# Designing an antibody Fv against a nuclear transport factor 2 family protein

The target is a nuclear transport factor 2 family protein from Rhabdothermincola, or possibly one domain of it.

Target sequence: MSGPDALARRAAQRYVDAVNDADGERLLALFDEHATLLHPTGRYEGHASIRRFYEEIVFAGRARLRPGRLVAEDRTAMLEFFATSPLADADAAPLRTLDVFTVDGNGAITELVVYYL

Starting Fv: VH: DVQLQESGPSLVKPSQTLSLTCSVTGDSITYGAWSWIRKFPGNRLEYMGYVTLFGNAHYNPSLKSRISITRDTSKNQYYLDLNSVTTEDTATYYCANFRGEYWGQGTLVTVSA VL: DIVLTQSPATLSVTPGNSVSLSCRASQSVGNTLHWYQQKSHESPRLLIKYATTLMSGIPSRFSGSGSGTDFTLSINSVETEDFGMYFCQQHFLGKSTFGGGTKLEIK

The site includes a turn and its flanking strands (Leu38 to Tyr44), another strand (Val113 to Tyr116), a helix bearing Glu56 and Ile57, and a loop around Leu87 to Asp89. Antibody residues are labelled VH or VL and numbered sequentially along each chain; unlabelled residues belong to the target.

All structures and binding effects here come from computation, not measurement. Each candidate is made from, and compared with, the best design so far, called the template.

## 1. VH Tyr50Arg, Leu53Asn and His58Tyr

VH Tyr50 grazes Pro40, Thr41 and Tyr116, while VH His58 packs on Tyr116. VH Leu53 covers Leu38 to Pro40 and forms a backbone hydrogen bond with Pro40. The candidate comes out behind in the prediction. No reliable binding geometry emerges, so the loss cannot be traced to one substitution.

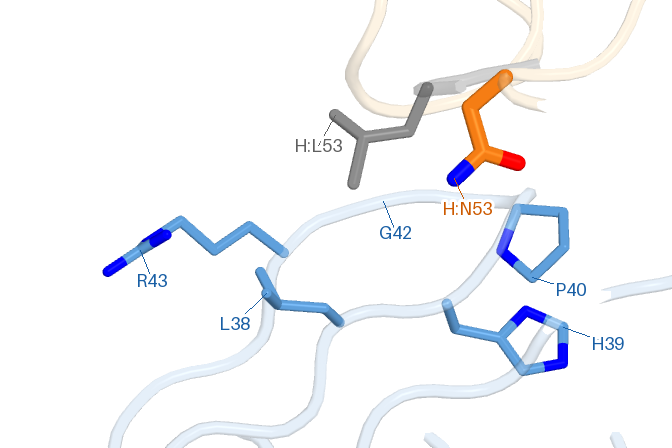
VH Leu53Asn beside Leu38, His39 and Pro40, with the old side chain gray, the new one orange and target residues blue. These views use one predicted model apiece and draw its polar contacts as dashes; the text goes by what most predictions agree on, which may be fewer bonds.

## 2. VH Leu53Asp and Phe98Trp, VL Tyr50Lys

VH Leu53 rests on the turn, VH Phe98 on Thr41 and VL Tyr50 on Glu56. This combination is predicted to weaken binding. Its placement is uncertain, though a charge against the largely nonpolar Leu38 and Pro40 could be costly.

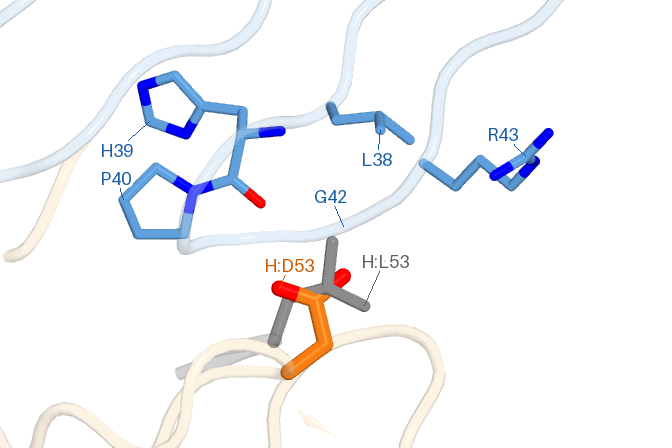
VH Leu53Asp, overlaid on the template's pose, near Leu38, His39 and Pro40.

## 3. VH Ala33Ser, Leu53Trp and Phe54Met

VH Ala33 touches Thr41. VH Phe54 shares Leu38 to Pro40 with VH Leu53 and also reaches Val113 and Tyr115. The candidate is inferior by the score. It cannot be docked with confidence, perhaps because reshaping neighbouring side chains spoils their fit.

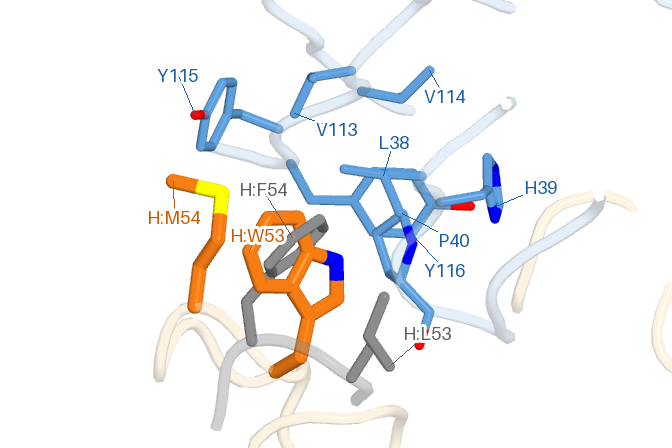
VH Leu53Trp and Phe54Met with Leu38, Pro40, Val113 and Tyr115.

## 4. VH Arg99Phe

VH Arg99, in CDR-H3, only brushes Tyr44. The substitution is predicted to improve binding and enters the template. The ring lightly touches Thr41 and Tyr44, and VH Leu53 gains Gly42. Some VL hydrogen bonds to the 87–89 loop disappear, as does a like-charge approach of VL Asp1 to Asp89. An uncharged ring may suit the turn's edge better.

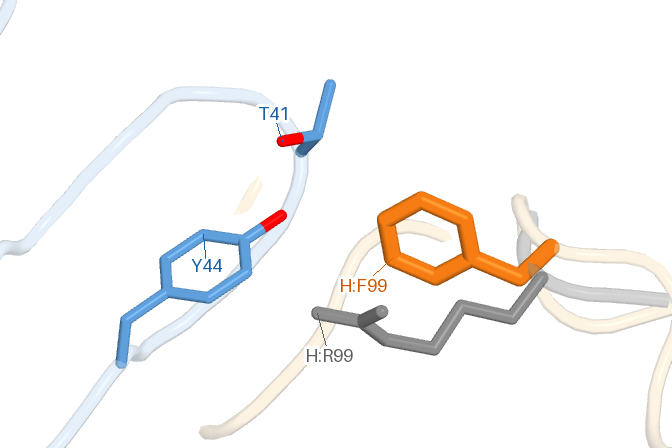
VH Arg99Phe beside Thr41 and Tyr44.

## 5. VH Thr52Asn, VL Tyr50Phe and Phe92Leu

VH Thr52 packs on Pro40, VL Tyr50 on Glu56, and VL Phe92 on Gly61, Leu87 and Ala88. Predicted binding is essentially unchanged, and the template stays. VH Asn52 keeps Pro40 and VL Phe50 adds Ile57, but VL Leu92 retains only Leu87. Gains and losses may cancel.

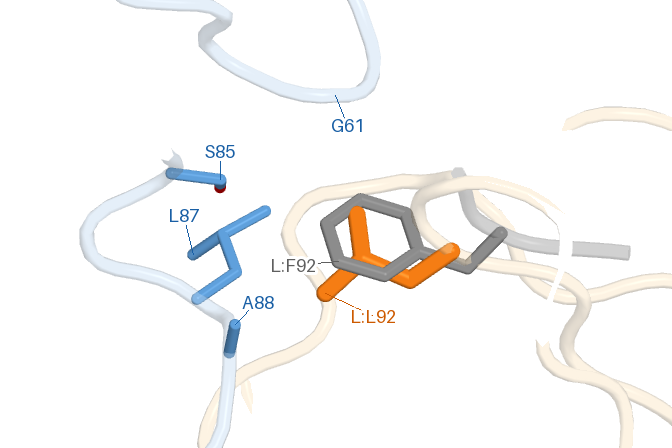
VL Phe92Leu with Gly61, Leu87 and Ala88.

## 6. VH Leu53Ile and Phe54Tyr, VL Gln27Glu

VH Leu53 and Phe54 cover the turn and adjacent strand, while VL Gln27 hydrogen-bonds to the Asp89 backbone. The candidate scores level with the template and is not kept. VH Ile53 shifts toward Arg43, and VH Tyr54 bonds to the Leu38 and Val114 backbones. VL Glu27 loses contact, possibly repelled by Asp89, which now pairs with VL Lys95.

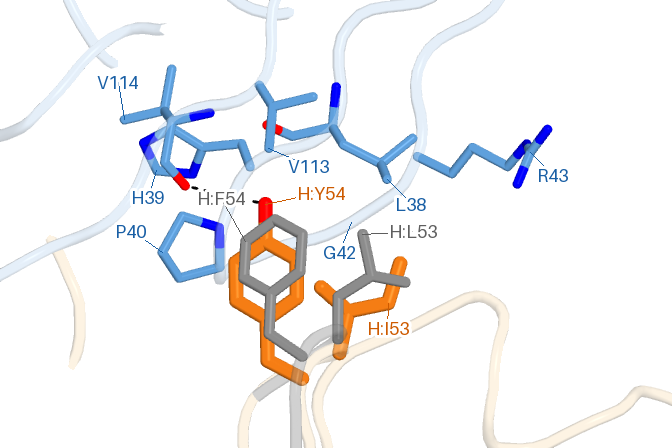
VH Leu53Ile and Phe54Tyr with Leu38, Pro40, Arg43 and Val114.

## 7. VH Leu53Thr

VH Leu53 packs on Leu38, His39, Pro40 and Gly42. Threonine is predicted to impair binding. It keeps the backbone bond with Pro40 and adds a hydrogen bond to the His39 backbone, but packs only on Gly42. In this template, the new bond apparently fails to repay the lost packing.

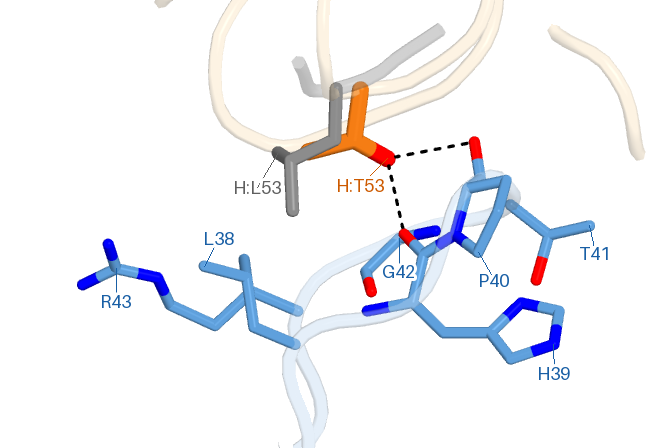
VH Leu53Thr against the stretch from Leu38 to Arg43.

## 8. VH Tyr31Asn

VH Tyr31, in CDR-H1, lies against Arg43. The candidate comes out ahead in the prediction and becomes the template. Asparagine hardly reaches Arg43, and VH Phe54 loses Val114, so the contacts do not explain the gain.

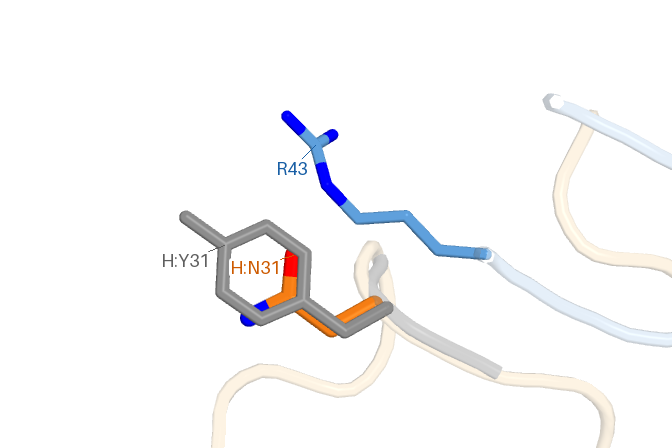
VH Tyr31Asn beside Arg43.

## 9. VH Phe98Gln

VH Phe98 packs on Thr41. Glutamine here is predicted to weaken binding. It makes only marginal contact, suggesting that a flexible polar side chain cannot replace the ring's broad nonpolar face.

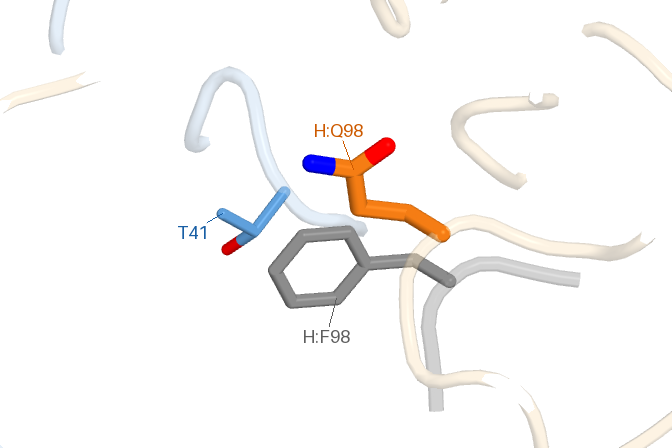
VH Phe98Gln beside Thr41.

## 10. VL Ser28Met

VL Ser28, in CDR-L1, just reaches Leu87. The prediction shows no real difference, so serine stays. Methionine does pack on Leu87, but a contact at this edge of the site seems to be worth little.

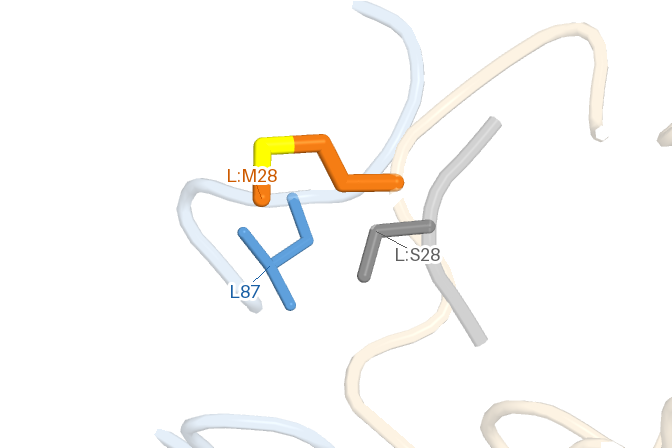
VL Ser28Met beside Leu87.

## 11. VH Phe54Met and Phe99Tyr, VL Gly94Asn

VH Phe54 spans the turn, Val113 and Tyr115; VH Phe99 now packs on Thr41; VL Gly94 has no lasting contact. The candidate falls far behind in the prediction, with no dependable pose. Both candidates containing VH Met54 have fared poorly, hinting that the ring matters, although neither isolates it.

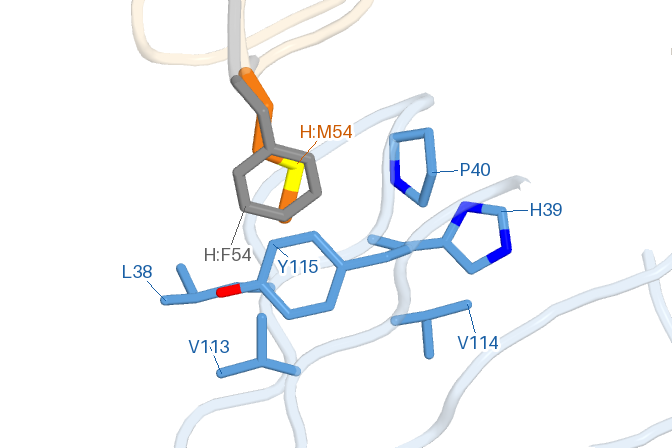
VH Phe54Met with Leu38, Pro40, Val113 and Tyr115.

## 12. VL Gly94Leu

VL Gly94, in CDR-L3, has no side chain to offer the target. Leucine is predicted to strengthen binding and is carried forward. It packs on Thr41 and Tyr116, probably filling vacant space with nonpolar surface.

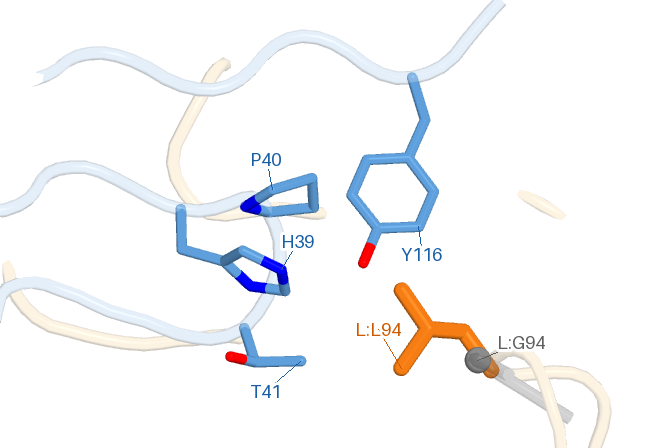
VL Gly94Leu with Pro40, Thr41 and Tyr116.

## 13. VH Asn31Ser, Leu53Thr and Asn56Ser

VH Asn31 now shares a backbone hydrogen bond with Arg43, VH Leu53 lies along the turn, and VH Asn56 makes no steady contact. The candidate is superior by the score, and all three substitutions are kept.

VH Ser31 preserves the Arg43 bond, and VH Ser56 remains free. VH Thr53 bonds to the backbones of His39, Pro40 and Gly42, while VL Leu94 gains Pro40 and VL Ser28 engages Asp89. The fuller bonding may explain why threonine is acceptable here, unlike in candidate 7, but its contribution is not isolated.

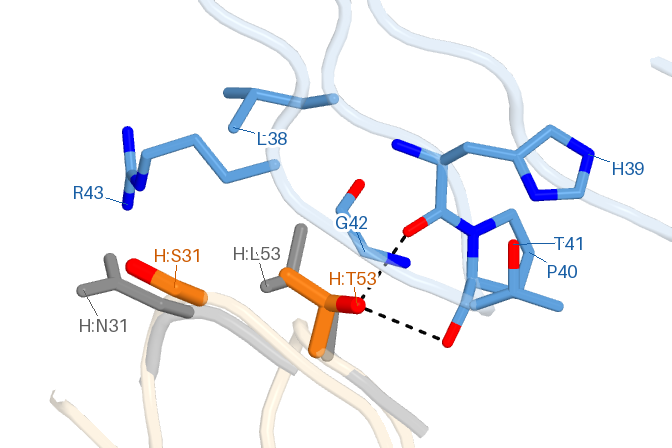
VH Leu53Thr and Asn31Ser with His39, Pro40, Gly42 and Arg43.

## 14. VH Ser31Asn

VH Ser31 meets Arg43 backbone to backbone. Restoring asparagine leaves predicted binding about the same, and the template stands. The bond persists with either side chain, so serine probably did not drive the preceding gain.

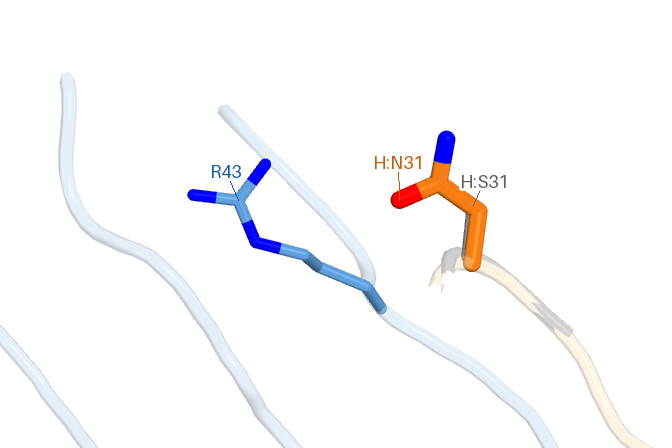
VH Ser31Asn beside Arg43.

## 15. VH Thr30Asn and Phe98Met, VL Ser28Ala

VH Thr30 skims Arg43 and VH Phe98 rests on Thr41. VL Ser28 hydrogen-bonds to the Leu87 backbone and contacts Ala88 and Asp89. Together the substitutions are predicted to impair binding greatly. VH Asn30 loses contact, VH Met98 still meets Thr41, and VL Leu94 leaves Pro40. VL Ala28, lacking a hydroxyl, loses the Leu87 bond. That loss and the missing ring are both plausible causes.

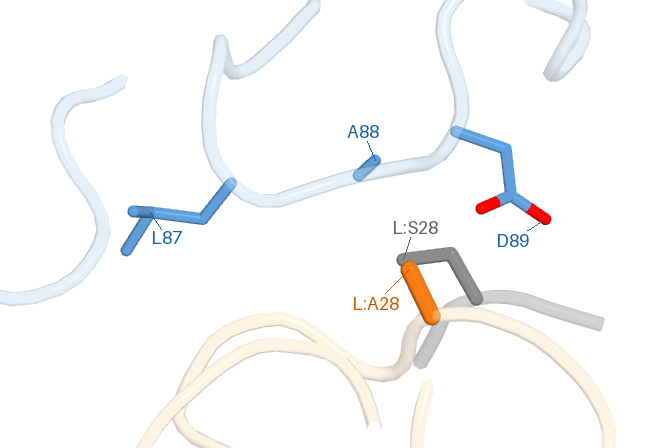
VL Ser28Ala with Leu87, Ala88 and Asp89.

## 16. VL Lys49Tyr

VL Lys49, a framework residue, forms a salt bridge with Glu56. This candidate is markedly inferior by the score. Tyrosine hydrogen-bonds to Arg52 instead, which apparently cannot compensate for the lost charge pair.

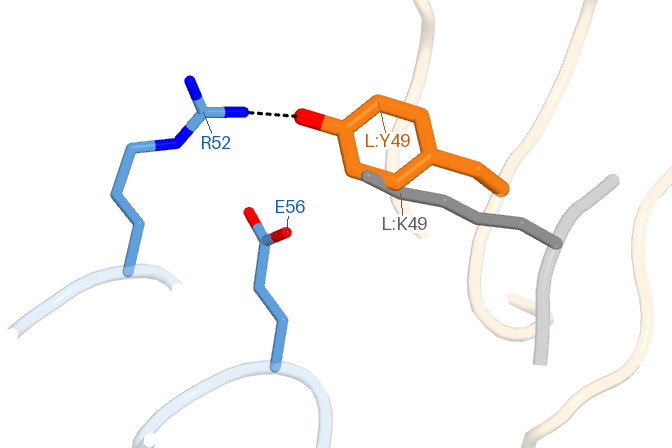
VL Lys49Tyr with Arg52 and Glu56.

## 17. VH Ser31Asn, VL Tyr50Phe and Phe92Tyr

VH Ser31 bonds to Arg43, while VL Tyr50 now packs on Ile57 and VL Phe92 on Ala88. The combination is predicted to improve binding and is adopted. VH Asn31 adds packing on Arg43, VL Phe50 keeps Ile57, and VL Tyr92 grazes Ala88 and Ala92. Since the VH substitution alone was neutral, the VL changes probably contribute, but the contacts give no clear reason.

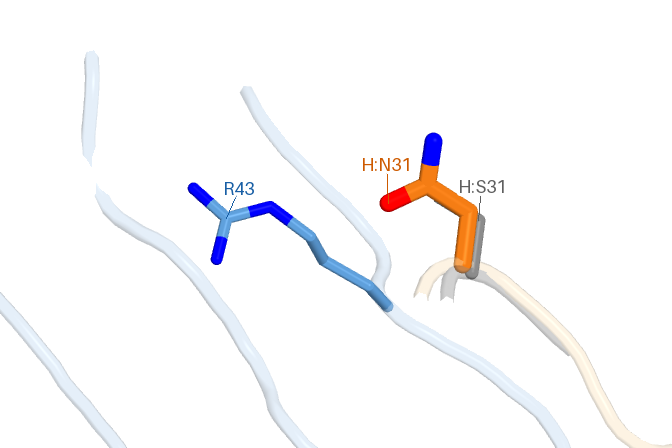
VH Ser31Asn with Arg43.

## What the target wants from a binder

Candidate 17 is the best design, far ahead of the start in the prediction and with a confidently modelled interface. It carries VH Tyr31Asn, Leu53Thr, Asn56Ser and Arg99Phe, with VL Tyr50Phe, Phe92Tyr and Gly94Leu.

Final Fv: VH: DVQLQESGPSLVKPSQTLSLTCSVTGDSITNGAWSWIRKFPGNRLEYMGYVTTFGSAHYNPSLKSRISITRDTSKNQYYLDLNSVTTEDTATYYCANFFGEYWGQGTLVTVSA VL: DIVLTQSPATLSVTPGNSVSLSCRASQSVGNTLHWYQQKSHESPRLLIKFATTLMSGIPSRFSGSGSGTDFTLSINSVETEDFGMYFCQQHYLLKSTFGGGTKLEIK

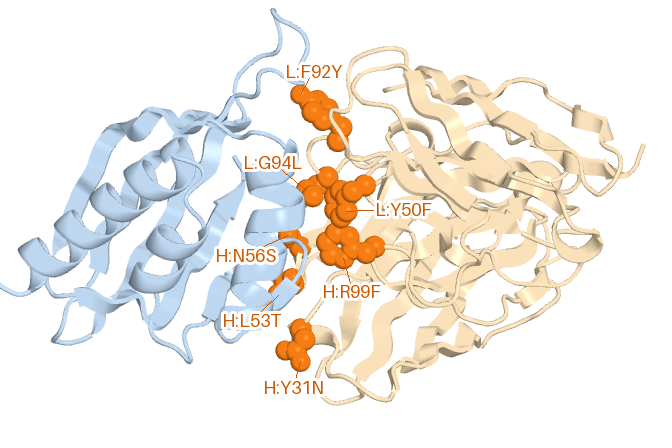
The final complex, with the target pale blue, the Fv pale orange and side chains that differ from the start as orange spheres.

The predictions favor nonpolar packing around Pro40 and Thr41: phenylalanines at VH 98 and 99, leucine at VL 94, and an aromatic ring at VH 54 reaching toward Tyr115. At VH 53, the backbone bond with Pro40 persists in every confident model, but threonine's value depends on context.

Around this core, they favor a small polar residue at VH 31 beside Arg43, lysine at VL 49 opposite Glu56, and, less certainly, serine at VL 28 against the 87–89 loop. They argue against glutamine at VH 98 and against giving up the Glu56 salt bridge. Methionine at VH 54 or 98, and aspartate, asparagine or tryptophan at VH 53, also look best avoided, although these appear only in combinations.